Designing a minibinder against ribonuclease HII

The target is ribonuclease HII from Microcystis aeruginosa: MSAEPLIAGVDEVGRGALFGPVVAAVVVTVPSGFARLWELGVKDSKQLSPQKRQKLSRQIQRDFVCRIGYATVKEIDRLNIFHASLLAMSRAIGKLPLSPSLCWVDGKHIIKDLSIPQKAVIQGDQQSPVIAAASIVAKVWRDDLITRWHRRYPDYGLARHKGYGTAQHLEAIGNYGLTSQHRLSFSPCQPRLEHDCRTICPRVIEIS

The starting binder has 67 residues: QIDYDELFEKFIKEHLSPDASDEEAVDLFQLYFFVNYGDEVDLDEEEEEELLRRFLAFWREYKRQQQ

Predicted starting complex, target first:
């Protein structure tokens, strides 16, 4: 008898948002399960309505082992968004009930201090069915969280923009201020000079 | 069945700064609960709001006892 190796795919969402945590998901299957993920349509998920994407995420979570990890706004501000994203991914993997043989990580970088063999996959959501599935699960999960927080922060338009820096969100910050879930280290959430002294009052440089 | 008082106390001790605002504490609890119990407990909007109110009351009492 031969057992197929368990392969994990990891991706994060919310890296560019002004509001809320960065969220990662991990999806695990064996290579014979990759065709099933492709057949579910994980590669074309951006073409789906939000309701169909949510249904797809539930189906992935029903049929495959999935876990969620996150890094808080305070962790983002303390560590920066790059390291906070890796922390969220590490936390998702750490919740797995079993250890995968290999972890495919979306992006250019592997996760520091992870004992599982890793492979960084640039544009992994286009090339790996487990990364594509993880992208969907993370996206749907984070969108649901932010929509729940819209009920407590109704003035910011969170249900529409999911915390990203749209004109609506920036206007709301100006009118109503920041919440505890705004990322203070991100440029739009820092004090701005309202006078035209651009040559002698340099702006705070955003660090990503 | 979840013992919410035990859950609240565990969360506060392991994941909250003593200086956390009420707003921050509720948000972080909601995030923690959703991640760790969202698959086990399917709360509708009203049930979730009641849980958060219960947590907030517990957190305020916890802070009072720490004086």

The site centres on a hydrophobic patch formed by the target's Pro21, Tyr70, Trp141 and Leu145. Beside it lie Trp149, Tyr153 and a positively charged rim of Lys74, Arg148, Arg151 and Arg152. The binder lays its second helix across the patch, while its third helix reaches the rim. Nothing here has been tested at the bench: all structures and effects on binding are computed.

Q: Should changing valine 26 to glutamate together with aspartate 27 to glutamine, in the binder's second helix, be avoided?

A: Yes, predicted binding drops sharply, and the starting design stays. Val26 only grazes target Arg152, but Asp27 forms a salt bridge with it and hydrogen bonds to target Tyr153 and Ser180. The variant cannot be placed reliably on the target. Losing the charge at 27 is a plausible cause, though neither change is tested alone.

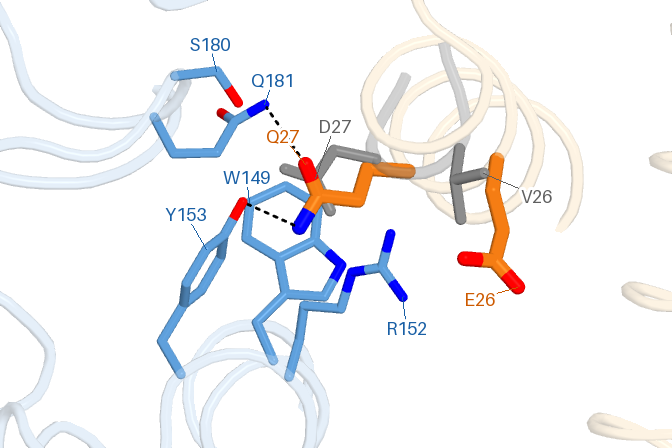
Valine 26 to glutamate and aspartate 27 to glutamine, with old side chains gray, new ones orange and target residues, including Arg152 and Tyr153, blue. Here and below, any dashes link polar atoms that lie close in one sampled model; the text goes by what most predictions agree on, which may be fewer bonds.

Q: How should a variant changing glutamine 30 to tyrosine and leucine 31 to tryptophan rank against the starting design?

A: Far below it in predicted binding. In the second helix, Gln30 hydrogen bonds to target Trp149 and Arg152, while Leu31 nestles into the hydrophobic patch. No dependable bound arrangement emerges with the two rings, perhaps because one or both are too bulky.

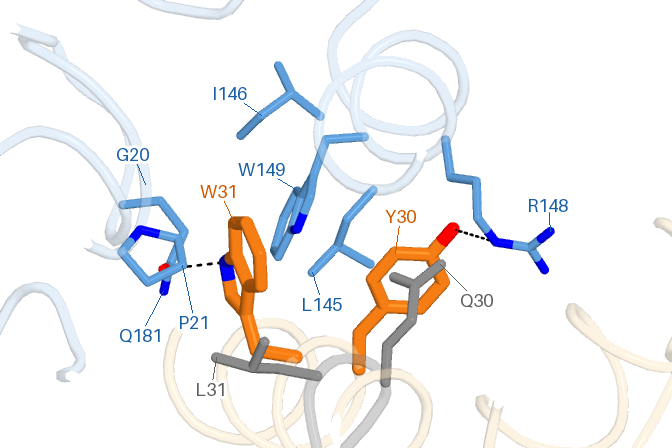
Glutamine 30 to tyrosine and leucine 31 to tryptophan, near target Pro21, Leu145 and Trp149.

Q: With aspartate 39 changed to lysine, does the design bind less well?

A: No, it is predicted to bind slightly better and becomes the best design so far. Asp39, in the second helix, hardly reaches target Gln61. Lysine hydrogen bonds to the backbone of target Cys66 but also brings its positive charge near target Arg67, so the contacts give a mixed picture.

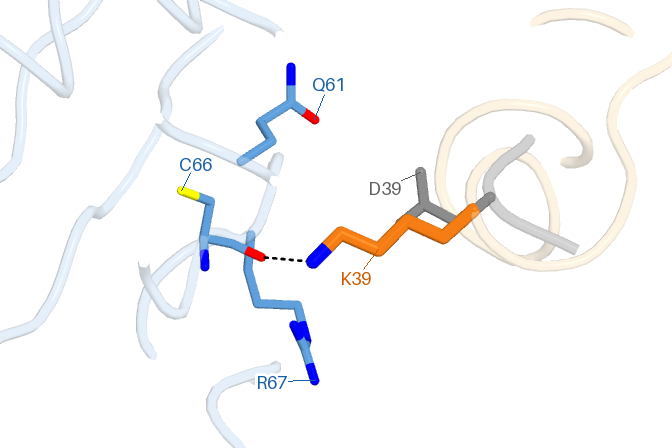
Aspartate 39 to lysine, with target Gln61, Cys66 and Arg67.

Q: Tell me if changing tyrosine 32 to histidine compromises binding.

A: No, modelled binding is intact, though the change is not kept. Either ring only brushes target Tyr70, suggesting that this second-helix position contributes little.

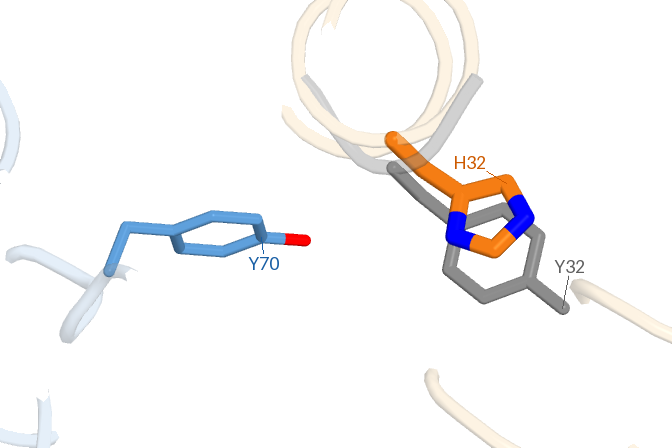
Tyrosine 32 to histidine, beside target Tyr70.

Q: Should pairing lysine 39 to isoleucine with glutamate 48 to tryptophan be avoided?

A: Yes, computed binding falls steeply. Ile39 rests against target Trp141 but gives up the hydrogen bond to Cys66. In the third helix, Trp48 leans on target Arg148, replacing Glu48's salt bridges to Arg148 and Arg151. The binder's Leu31 also loses touch with target Trp141. Removing an acid from the positive rim may be costly, but the two changes cannot be judged separately.

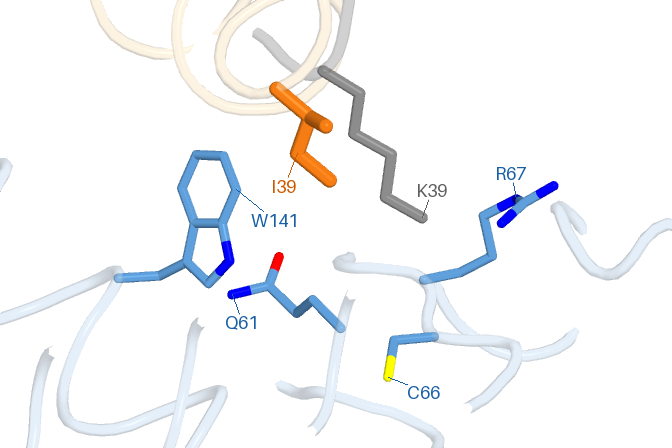
Lysine 39 to isoleucine, with target Cys66, Arg67 and Trp141.

Q: Where does the glutamate 49 to tryptophan variant rank against the best design so far?

A: About level in predicted binding, so it is set aside. Glu49, in the third helix, scarcely meets target Arg151, whereas tryptophan lies against both Arg151 and Ile205. The binder's Glu45 and Glu48 lose their salt bridges to that arginine, which may cancel the gain.

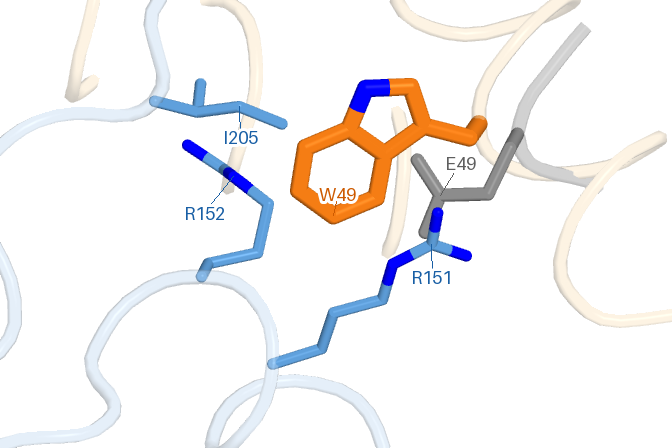
Glutamate 49 to tryptophan, with target Arg151, Arg152 and Ile205.

Q: Does the asparagine 36 to tryptophan variant bind less well than the best design so far?

A: Yes, it is expected to bind less well. Asn36, in the second helix, makes only glancing contact with target Lys95, and tryptophan presses against it. Elsewhere, binder Asp27 loses its packing against target Trp149, and binder Glu48 its salt bridge to Arg151. The large ring may shift how the binder sits.

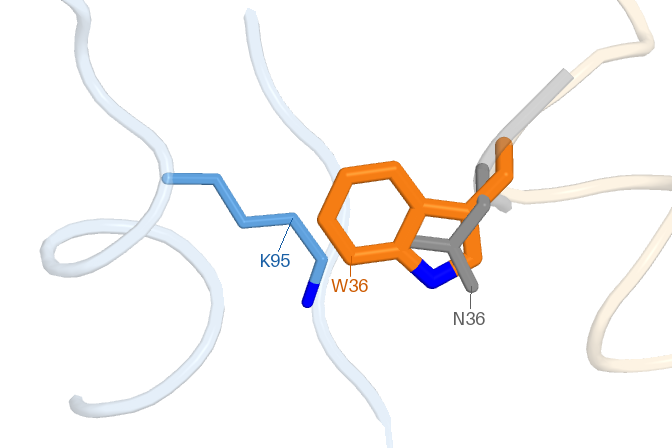
Asparagine 36 to tryptophan, beside target Lys95.

Q: Tell me if changing leucine 31 to serine compromises binding.

A: Yes, predicted binding is severely compromised. Leu31 touches target Pro21, Tyr70, Trp141 and Leu145, and with serine the binder finds no convincing placement. A small polar side chain probably cannot fill this greasy hollow. Made alone, this change points directly to Leu31 as an anchor.

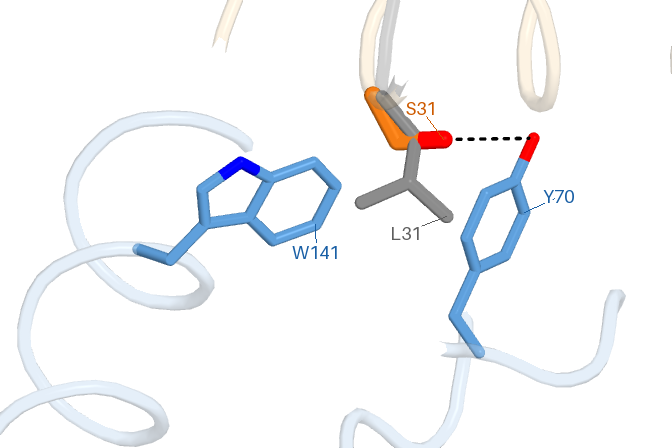
Leucine 31 to serine, with the old binder laid onto the new pose near target Tyr70 and Trp141.

Q: Should changing glutamate 49 to tyrosine be avoided?

A: Not necessarily; it is predicted to be neutral, and it is not carried forward. Where glutamate just skims target Arg151, tyrosine contacts the target's Ile207 and Ser208 and hydrogen bonds to the backbone of Glu206 and Ser208. Binder Glu45 loses its salt bridge to Arg151. As with tryptophan here, reaching the target's tail seems to bring no net benefit.

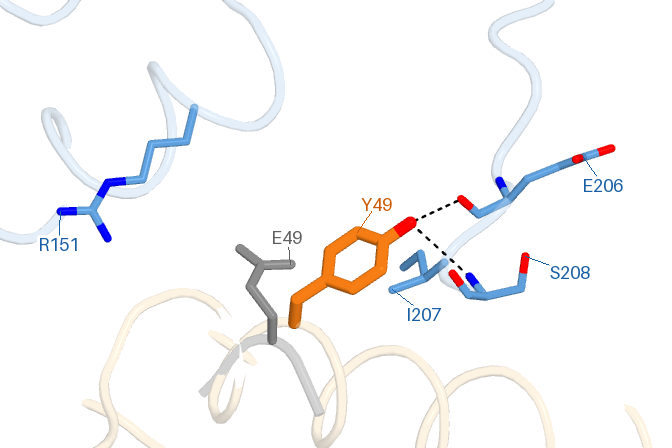
Glutamate 49 to tyrosine, with target Arg151, Glu206, Ile207 and Ser208.

Q: How should a variant changing proline 18 to leucine and valine 35 to alanine rank against the best design so far?

A: Above it in predicted binding, and both changes are kept. Position 18 lies in a loop and makes no lasting target contact with either side chain. Ala35, in the second helix, sits against target Tyr70 and Trp141 just as valine does, while binder Glu48 loses its salt bridge to Arg151. The contacts do not explain the gain. Alanine is smaller and favors helices more than valine, and replacing proline frees the backbone, so either change could contribute.

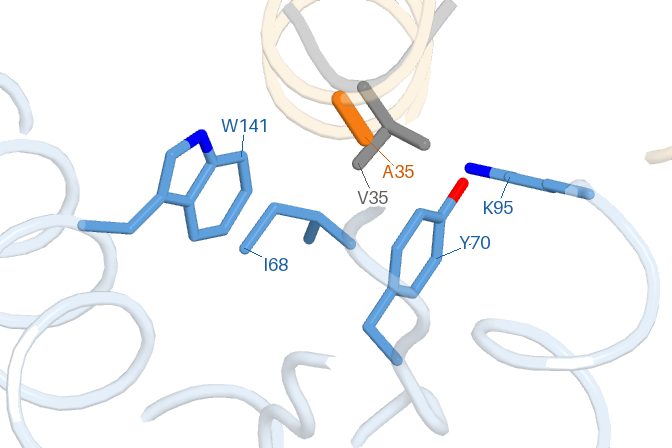
Valine 35 to alanine, with target Ile68, Tyr70, Lys95 and Trp141.

Q: Does the phenylalanine 34 to leucine variant bind less well than the best design so far?

A: No, it is modelled to bind better and takes over as the best design so far. Phe34, in the second helix, contacts target Trp141, Asp144, Leu145 and Arg148. Leucine keeps only Trp141 and Arg148, while the binder's Leu31 regains contact with target Leu145. The smaller side chain may let that neighboring anchor settle more snugly.

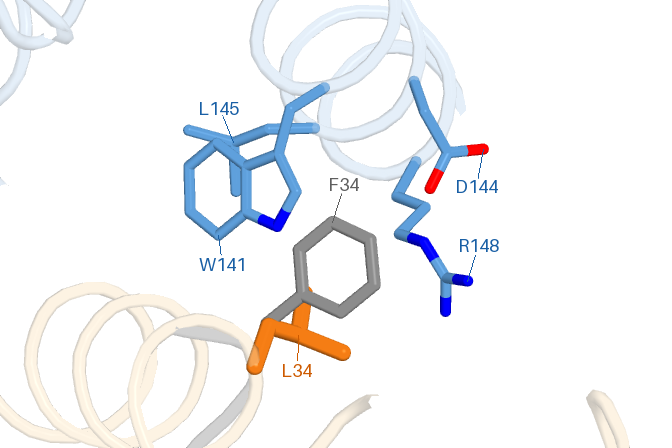
Phenylalanine 34 to leucine, with target Trp141, Asp144, Leu145 and Arg148.

Q: Tell me if changing lysine 39 to serine compromises binding.

A: No, computed binding holds steady, and lysine stays. In the best design so far, Lys39 remains near the like charge of target Arg67 but no longer bonds to Cys66. Serine makes no persistent target contact, so lysine's reach appears dispensable.

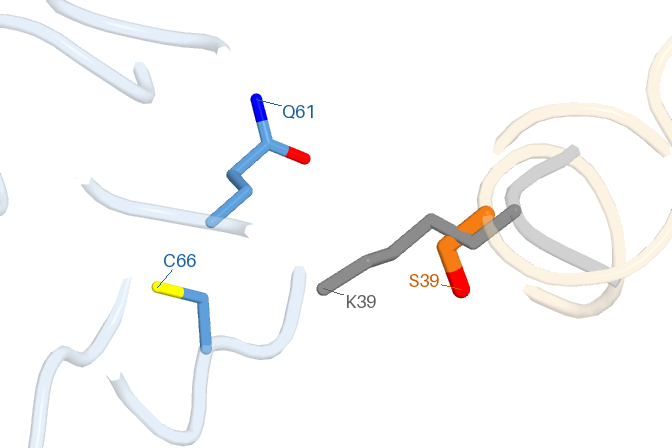
Lysine 39 to serine, with target Gln61 and Cys66.

Q: Should changing glutamate 45 to tryptophan be avoided?

A: Not necessarily; predicted binding is about the same, and glutamate is retained. Glu45, in the third helix, both lies against target Arg151 and forms a salt bridge with it. Tryptophan keeps only the packing. Either the salt bridge adds little, or an aromatic ring against arginine makes up for it.

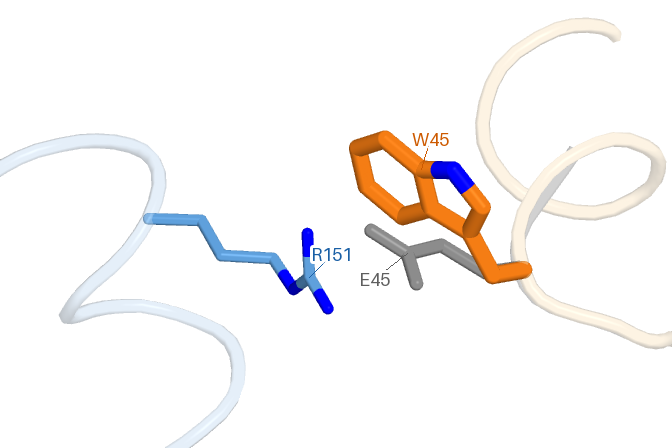
Glutamate 45 to tryptophan, beside target Arg151.

Q: Where does a variant changing glutamine 30 to histidine and glutamate 49 to aspartate rank against the best design so far?

A: Level with it in modelled binding, so neither change is adopted. His30 preserves glutamine's hydrogen bonds to target Trp149 and Arg152 and also touches Arg148. Asp49 forms a salt bridge to target Arg151, where Glu49 has no stable contact. Histidine seems able to stand in for glutamine, although the pairing could hide offsetting effects.

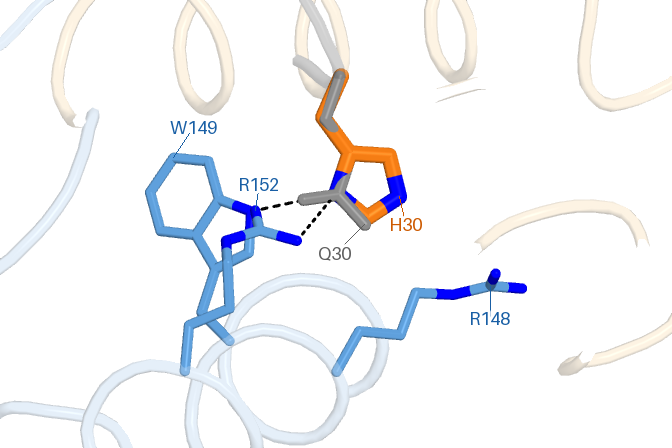
Glutamine 30 to histidine, with target Arg148, Trp149 and Arg152.

Q: Does the lysine 39 to leucine variant bind less well than the best design so far?

A: No, it is expected to bind about as well, and lysine is kept. Leucine removes the positive charge near target Arg67 and rests against target Gln61. With lysine, serine and leucine performing alike, the earlier slight gain may owe more to removing aspartate than to adding lysine.

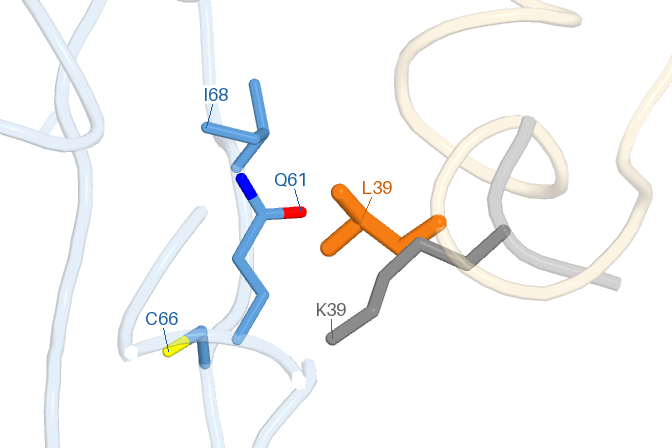
Lysine 39 to leucine, with target Gln61, Cys66 and Ile68.

Q: Tell me if changing glutamine 30 to leucine along with leucine 52 to tyrosine compromises binding.

A: Yes, predicted binding weakens slightly. Leu30 contacts target Leu145 and Trp149 but cannot make glutamine's hydrogen bonds to Trp149 and Arg152. In the third helix, Leu52 grazes target Arg152, and tyrosine finds no regular partner. The lost hydrogen bonds are a reasonable suspect, though neither change is isolated.

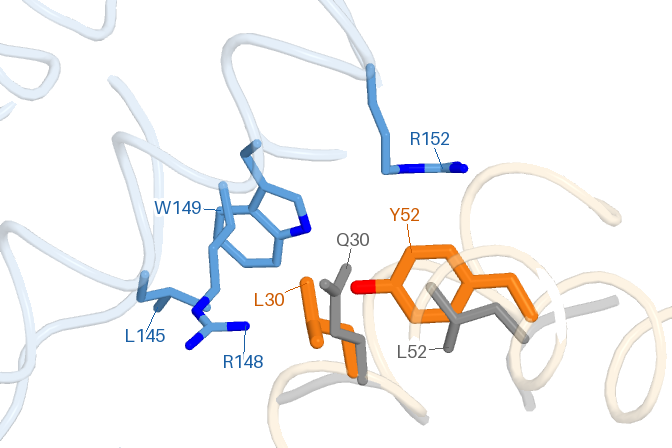
Glutamine 30 to leucine and leucine 52 to tyrosine, with target Leu145, Trp149 and Arg152.

Q: Should changing glutamate 45 to serine be avoided?

A: Not necessarily; its computed effect is neutral, and it is not adopted. Serine loses the salt bridge to target Arg151 and hardly touches it, but the binder's Glu49 pairs with that arginine instead. Neighboring acids on the third helix may cover for one another.

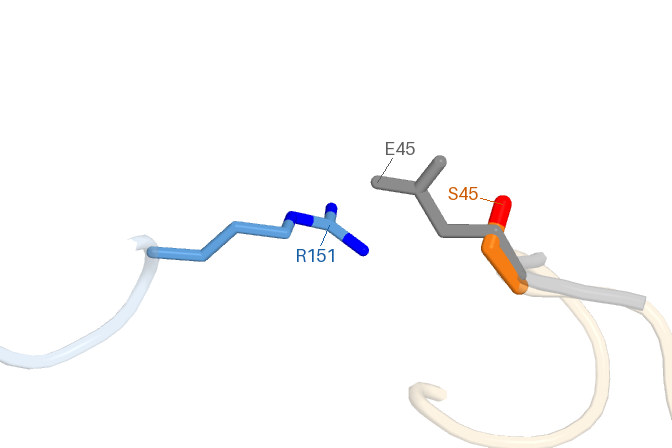
Glutamate 45 to serine, beside target Arg151.

The best design overall combines proline 18 to leucine, phenylalanine 34 to leucine, valine 35 to alanine and aspartate 39 to lysine. It is predicted to bind far better than the starting design, and its interface is modelled with confidence.

Its sequence is: QIDYDELFEKFIKEHLSLDASDEEAVDLFQLYFLANYGKEVDLDEEEEEELLRRFLAFWREYKRQQQ

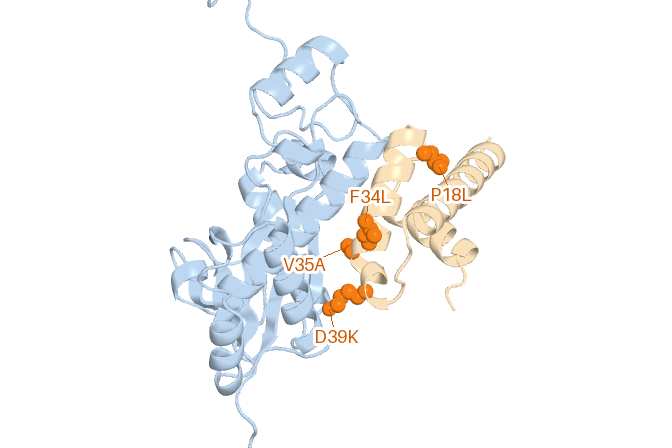
The whole final complex, with the target pale blue, the binder pale orange and side chains that differ from the start as orange spheres.

For this target, the predictions favor a helix that presents modestly sized hydrophobic side chains to the patch around Tyr70 and Trp141. The binder's Leu31 is the apparent anchor, leucine does better than phenylalanine at 34, and alanine fits at 35, though its benefit cannot be separated from that of Leu18.

Around this core, they favor polar and acidic partners for the rim. Binder Asp27 pairs with target Arg152 and hydrogen bonds to Tyr153, while glutamine or histidine at 30 bonds to target Trp149 and Arg152. Binder Glu48 pairs with target Arg148. The binder's Glu23 and Glu24 meet target Tyr153 and Lys74 respectively, but neither is varied. Binder positions 32, 39, 45 and 49 are more forgiving, and extra contacts there seldom improve predicted binding.

The predictions argue against serine at 31 and tryptophan at 36. On the less direct evidence of paired changes, they also discourage putting large rings at both 30 and 31, or giving up the acids at 27 and 48.